# Mutations in a nanobody modelled against a Nitrosopumilus exosome protein

Target, an exosome protein (possibly a single domain) from an unclassified Nitrosopumilus: MNVVLEIGTKNYLDDLLCIKKHLSHMETLVGCHASYTLSEPSSKFGWTFFKLEFKSNLQISISEKFSDTLLKYQLNDESQTFAKFMGDYFLSRGCNVKINPVN

Starting nanobody (VHH): QVQLQESGGGLVQAGGSLRLSCAGSGRTSSIFVMAWFRQAPGKEREFVSSIELGSGDTVYRDSVKGRFTIARDNAANAVYLQMNSLKPEDTAVYYCAAGDDDTFEEYWGQGTQVTVSS

Predicted structure:
């Protein structure tokens, strides 16, 4: 099943470009291509939200590449663990977004 | 469950001031943002201002910048909207909203009427 994350931002245009750039870098790192989708934005409580859907091959490849890092999070839920990792990854690259799993 | 209660609305003449309050109760520990929206009769609800509770960062609709100020009181679990230099076009029901950091669910108050007469 595809993993879906919801991304929240105060600066949609800049953060969208940041997300796309670093997903492209991640795909190159793990050997995937065109393996995610981004939804249209929507507004909630003055922030902008959009969804990032990972195809299974991308999610699995990221999880295998970063398995040691993912184990450090010690969360009970694989979706929460992956979301936390991706949030930290984007933050480390200057994408100042909030991320939660949808499923 | 989070409950939001607005207060401070009323009738005021153009050029006047009002201070709206929004008190939150219930499971408020995961709320990361609180916001004010407004809705005039026959119009869509529109964003007015927001404050991110952790950082204190604020956002304002352009038409209220310099006239309205949003502030938080974390000890009281409350946010305020100071509205100065009020204009007839500010007449609306003002709603408090909050966003949950764990689920991104939104919560809404029942609204408070602000009427600005010329």
């Amino acid at each position: 099943m595809n993993v879906v994350l919801e991304i929240g931002t105060k600066n949609y245009l800049d953060d969208l470009l940041c997300i796309k750039k670093h997903l492209s870098h991640m795909e190159t790192l793990v050997g995937c291509h065109a393996s995610y989708t981004l939804s249209e934005p929507s507004s909630k409580f003055g922030w902008t939200f959009f969804k990032l859907e990972f195809k299974s091959n991308l999610q699995i490849s990221i999880s295998e590449k970063f398995s040691d890092t993912l184990l450090k999070y010690q969360l009970n839920d694989e979706s929460q663990t992956f979301a936390k990792f991706m949030g930290d990854y984007f933050l480390s690259r200057g994408c100042n977004v909030k991320i939660n799993p949808v499923n | 469950q989070v409950q939001l209660q607005e207060s401070g609305g009323g009738l005021v003449q153009a050029g006047g001031s009002l201070r709206l309050s929004c008190a939150g109760s219930g499971r408020t520990s995961s709320i990361f943002v609180m916001a004010w929206f407004r809705q005039a009769p026959g119009k869509e609800r529109e964003f007015v201002s927001s404050i991110e509770l952790g950082s204190g960062d604020t956002v304002y609709r352009d038409s209220v910048k310099g006239r309205f100020t949003i502030a938080r009181d974390n000890a009281a679990n409350a946010v305020y909207l100071q509205m100065n230099s009020l204009k007839p076009e500010d007449t609306a029901v003002y709603y408090c909203a909050a966003g949950d950091d764990d689920t991104f669910e939104e919560y809404w108050g029942q609204g408070t009427q602000v009427t600005v007469s010329s």

The site comprises target strand residues, including E6, W47, F49, K98, I99 and N100, and the loop residues K10, F45 and G46. It offers both aromatic surface and charged side chains.

Nothing here is measured; all structures and binding effects come from computation. Numbering is sequential along each chain rather than by an antibody scheme. Every mutation is in the nanobody and is compared with the template, the best design up to that point.

## Trial 1: E52H

E52 in CDR2 forms a salt bridge with target K10 and lies against target W47. With histidine here, predicted binding is reduced, and the starting design remains the template. The variant cannot be placed reliably, but a mostly uncharged histidine is probably a poor substitute for an acid facing lysine.

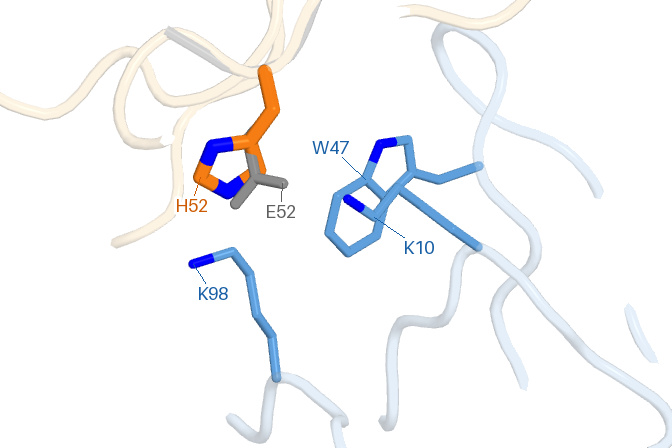
E52H overlaid on the template pose near target K10, W47 and K98, with the old side chain gray, the new one orange and target residues blue. Here and below, any dashes link polar atoms that lie close in one sampled model; a bond that most other predictions lack is treated as absent in the text.

## Trial 2: D102G

D102 in CDR3 makes a backbone hydrogen bond to target N100. Glycine is predicted to be deleterious and leaves the binding mode uncertain. It could form the same bond, so the cost may lie in a more flexible loop.

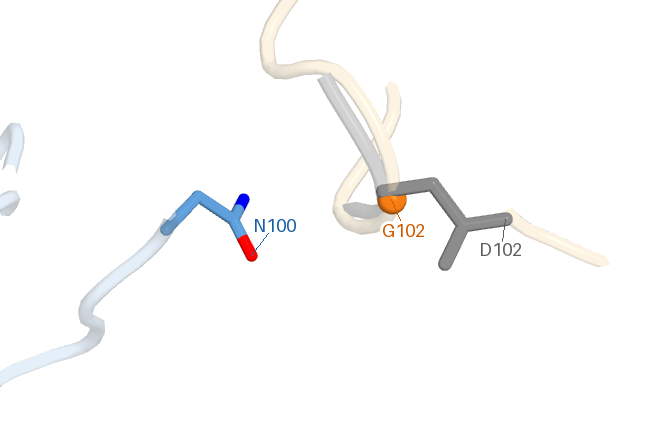
D102G overlaid on the template pose beside target N100.

## Trial 3: D102G+E106D

The same glycine is paired with a shortening of CDR3 E106, which rests against target F45. Predicted affinity falls, and no dependable pose emerges. Because D102G is already unfavorable alone, the effect of E106D is unclear.

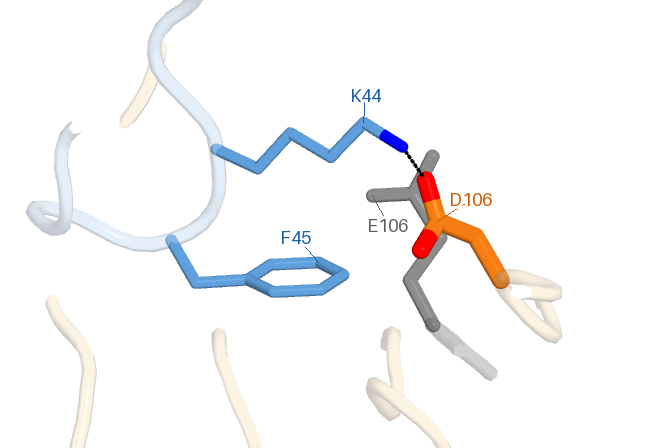
E106D near target K44 and F45.

## Trial 4: A35Y+F104E

A35 in CDR1 touches target F45, while F104 in CDR3 lies against target E6, F49, K98, I99 and N100. The pair is predicted to be deleterious, with the complex left ill-defined. Tyrosine might crowd F45, and glutamate trades broad aromatic packing for a charge near E6; either could be responsible.

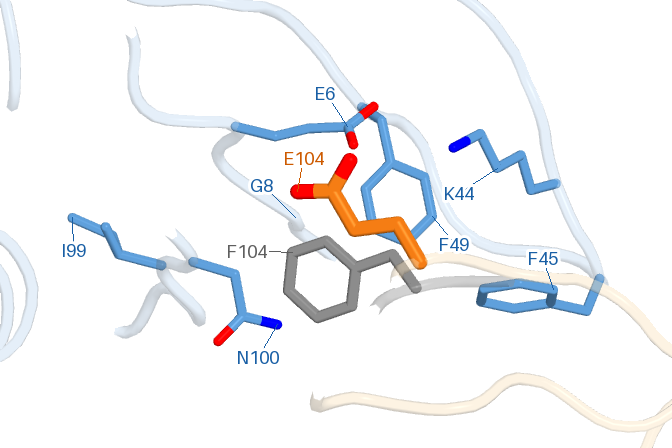
F104E overlaid on the template pose among target E6, F49, I99 and N100.

## Trial 5: V33I

V33 in CDR1 contacts target F45. Adding one methylene reduces predicted binding. The new contacts are too uncertain to explain this, though space beside the ring may be limited.

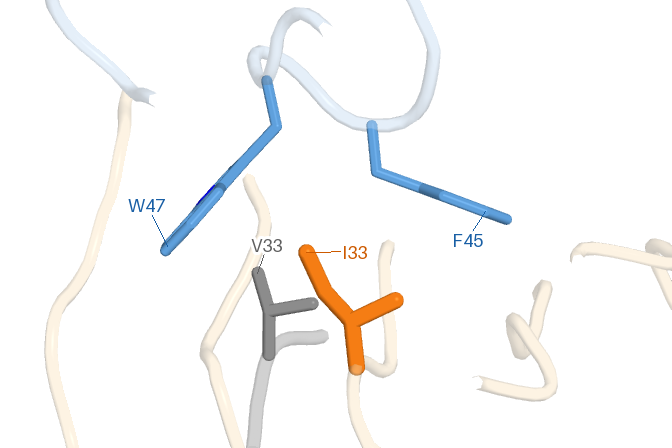
V33I near target F45 and W47.

## Trial 6: E52M

Methionine replaces the glutamate that meets target K10 and W47. Predicted affinity falls, and the nanobody's placement is doubtful. Methionine could cover tryptophan but cannot pair with lysine, which suggests, as with histidine, that the negative charge matters.

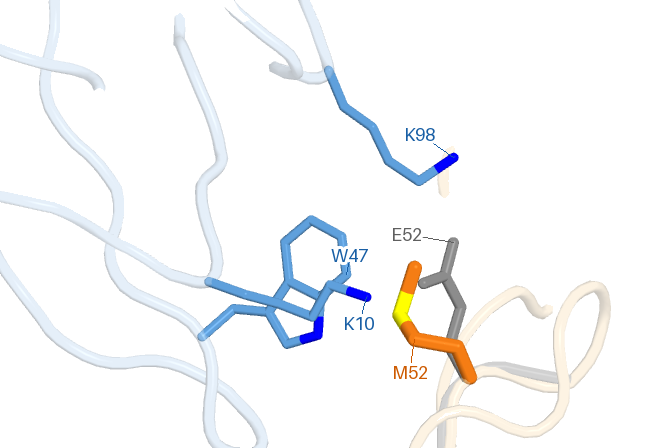
E52M overlaid on the template pose near target K10 and W47.

## Trial 7: D102K+E106L

These mutations remove two CDR3 acids: D102, whose backbone bonds to target N100, and E106, next to target F45. Predicted binding is reduced, without a trustworthy pose. The loop's shift toward positive charge may suit a lysine-bearing site poorly, but the two effects cannot be separated.

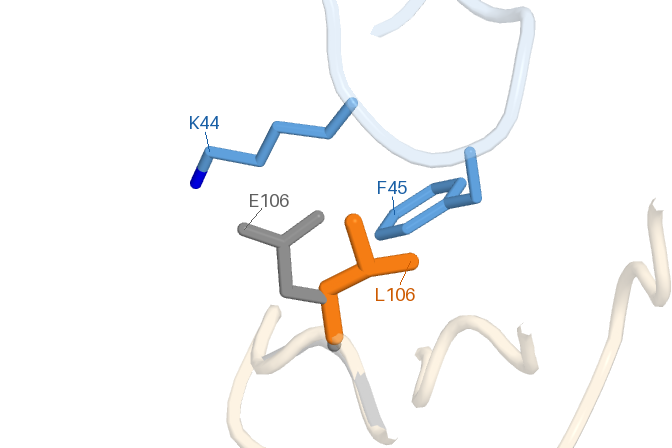
E106L overlaid on the template pose near target K44 and F45.

## Trial 8: F32L+F104A

F32 in CDR1 contacts target F45, W47 and K98, and F104 covers the patch around target F49. Shrinking both is predicted to be deleterious. No clear arrangement results; lost nonpolar surface is a plausible cause, at either position or both.

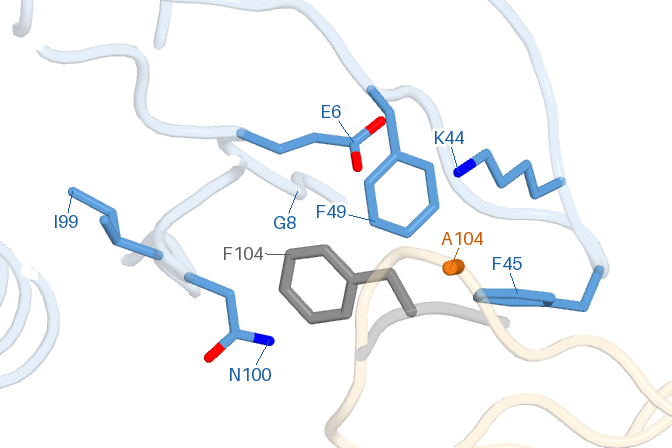
F104A overlaid on the template pose among target E6, F49, I99 and N100.

## Trial 9: D101R

D101 in CDR3 forms a salt bridge with target K98 and a backbone hydrogen bond to target N100. With the charge reversed, predicted affinity falls. The pose is unresolved, but arginine would be expected to repel K98.

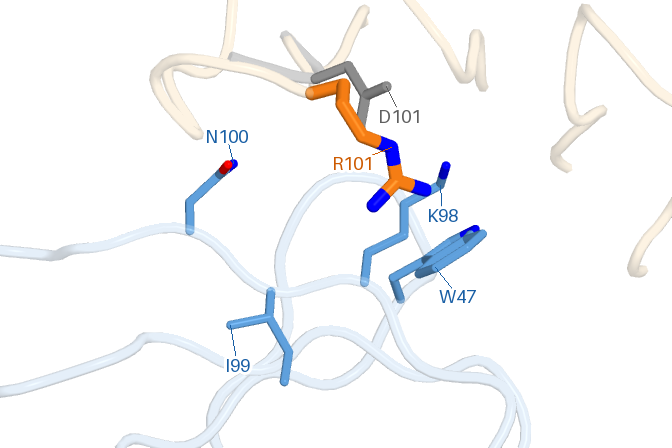
D101R overlaid on the template pose near target K98 and N100.

## Trial 10: D102T+F104Y

D102 and F104 both reach target N100, and F104 also lies against the strands around target F49. The combination is predicted to be deleterious and gives no reliable complex. Threonine's branching could alter the loop, or tyrosine's hydroxyl could fit poorly; neither is tested alone.

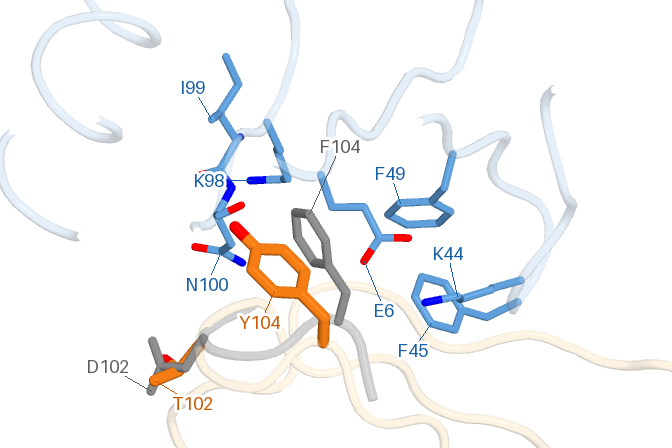
D102T+F104Y overlaid on the template pose near target E6, F49, K98 and N100.

## Trial 11: V33A+D101K

V33 touches target F45, and D101 pairs with target K98. Predicted binding is reduced for the double mutant, whose contacts are undetermined. Charge reversal at 101 could be enough, as with arginine, although the smaller alanine may contribute.

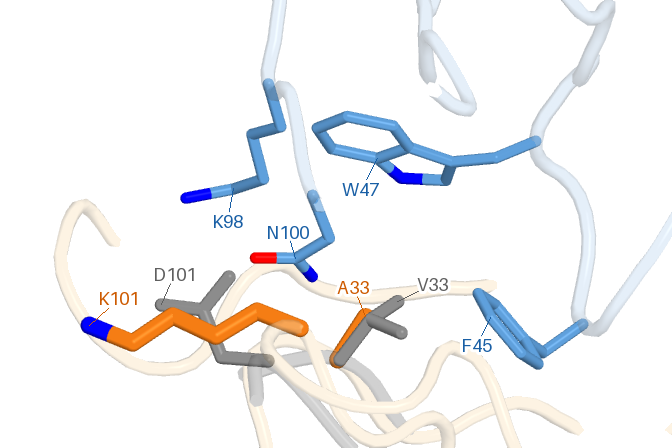
V33A+D101K overlaid on the template pose near target F45 and K98.

## Trial 12: S50H

S50 in CDR2 only grazes target F45. Histidine is predicted to be deleterious, so the template is still the starting sequence. The variant has no well-defined pose; a ring may be too bulky this close to the target loop.

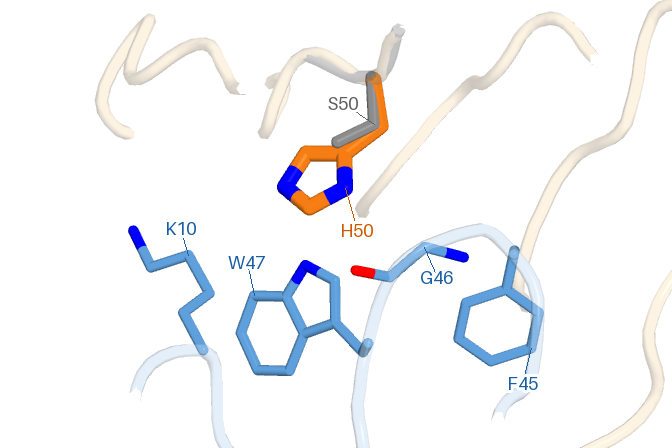
S50H overlaid on the template pose near target F45, G46 and W47.

## Trial 13: S55D

S55 in CDR2 has marginal contact with target K10. Predicted affinity rises with aspartate, and this variant becomes the template. D55 makes no consistent target contact, and nanobody A35 loses its contact with target F45. The contacts do not explain the gain, though longer-range attraction to K10 is possible.

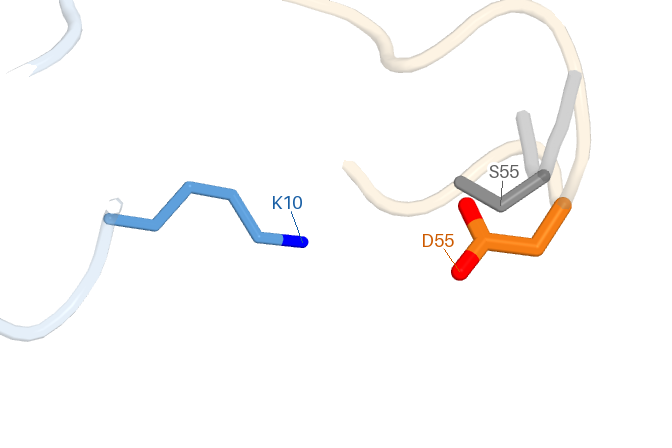
S55D beside target K10.

## Trial 14: D101S

In this template, D101 lies against target K98, forms a salt bridge with it and bonds through the backbone to target N100. Serine is predicted to be strongly deleterious and is not kept. No credible pose remains. Serine adds no repulsion, so losing the acid itself appears costly.

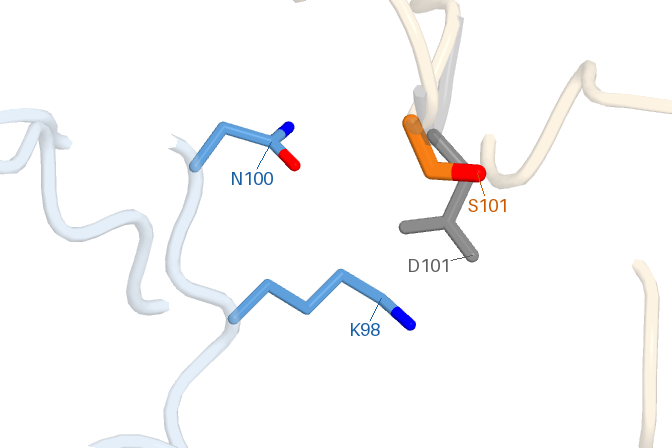
D101S overlaid on the template pose near target K98 and N100.

## Trial 15: G99M

G99 in CDR3 has no side chain and scarcely reaches target F45. Methionine is predicted to be beneficial, making S55D+G99M the template. M99 packs against target K44, F45 and F49, probably filling nonpolar space that glycine leaves empty.

The surrounding interface also shifts. Nanobody A35 and F47 gain contact with target F45, and nanobody S50 forms a hydrogen bond to its backbone. Nanobody F32 loses contact with F45, while D102 and F104 lose their backbone hydrogen bonds to target N100 and K44, respectively.

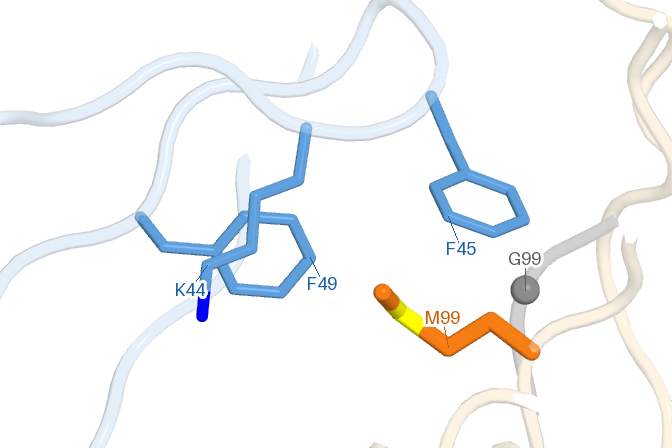
G99M among target K44, F45 and F49.

## Trial 16: S50G+D101E

S50 now bonds to the backbone of target F45, and D101 engages target K98 and N100. Predicted binding is reduced, and the template stands. G50 has no persistent target contact. E101 keeps its packing and salt bridge with K98, but the backbone bond to N100 now comes from nanobody T103. Either the missing hydroxyl or the longer acid could account for the loss.

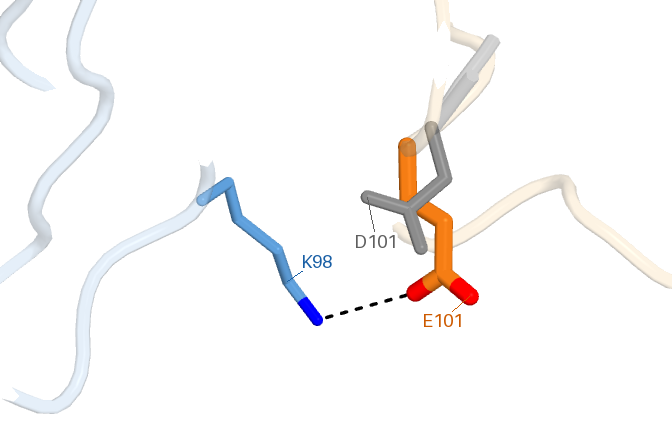
D101E beside target K98.

## Trial 17: D57E+F104L

D57 in CDR2 forms a salt bridge with target K10, and F104 contacts target E6, F49, K98 and N100. Predicted affinity falls sharply, and the pair is discarded. The pose becomes unreliable even though charge and hydrophobicity are conserved, suggesting that side-chain length or shape matters at one or both positions.

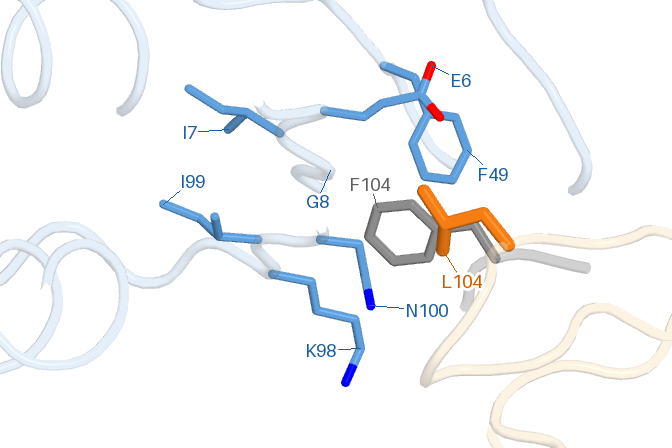
F104L among target E6, F49, K98 and N100.

## Trial 18: D55S+D102G

In the current template, D55 has a salt bridge to target K10, whereas D102 only brushes target N100. Predicted binding is improved, and both mutations are retained. S55 and G102 make just slight contact with K10 and N100, so the contacts do not account for the gain, and neither mutation can be credited alone. Glycine may be tolerated here, unlike in trial 2, because position 102 has already lost its backbone bond after G99M.

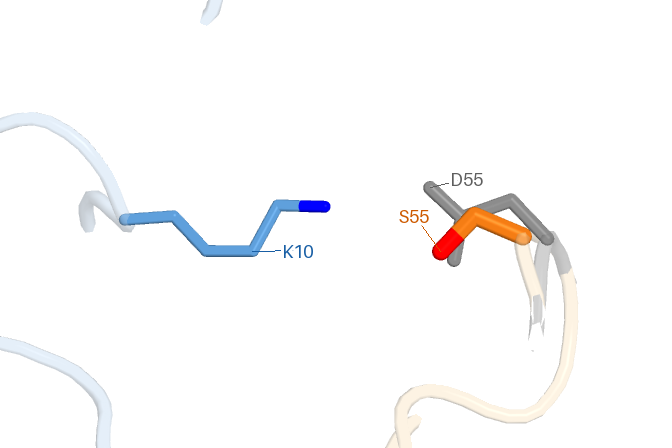
D55S beside target K10.

## The resulting design and what the target favors

Best design overall: QVQLQESGGGLVQAGGSLRLSCAGSGRTSSIFVMAWFRQAPGKEREFVSSIELGSGDTVYRDSVKGRFTIARDNAANAVYLQMNSLKPEDTAVYYCAAMDDGTFEEYWGQGTQVTVSS

With position 55 restored to serine, this design differs from the start by G99M+D102G. Its predicted binding is greatly improved, although the modelled interface is only moderately certain.

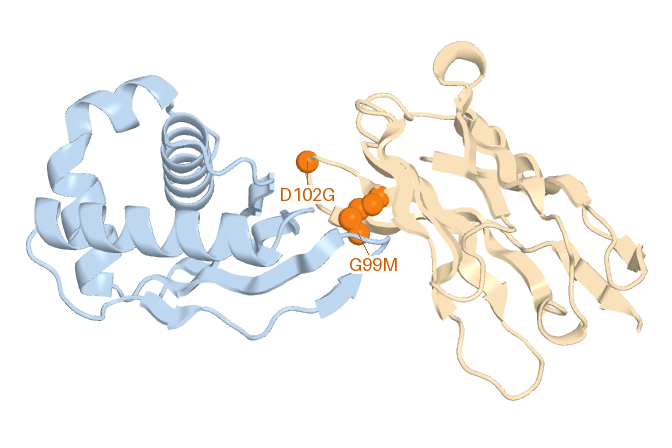
The final complex, with the target pale blue, the nanobody pale orange and side chains that differ from the start as orange spheres.

The predictions favor a close, largely nonpolar enclosure for target F45, formed by nanobody V33, A35, F37, F47, A97, M99, E106 and W108. Methionine at 99 is the best-supported addition, also reaching target K44 and F49. Extra bulk is not generally useful: isoleucine at 33 and histidine at 50 are both disfavored, and a small serine at 50 can bond to the F45 backbone.

Target lysines call for acids, with nanobody E52 and D57 facing K10 and D101 facing K98. The evidence is clearest at 52 and 101, where the predictions argue against neutral or basic replacements. A further acid at 55 is dispensable in the final design.

Nanobody F32 covers target W47 and K98, and F104 covers the patch around target F49. Keeping both rings is the safer choice, although they are only ever replaced alongside other mutations. Glycine at 102 is favored only in combination with M99 and the return to S55, and is best avoided as a lone change to the starting sequence.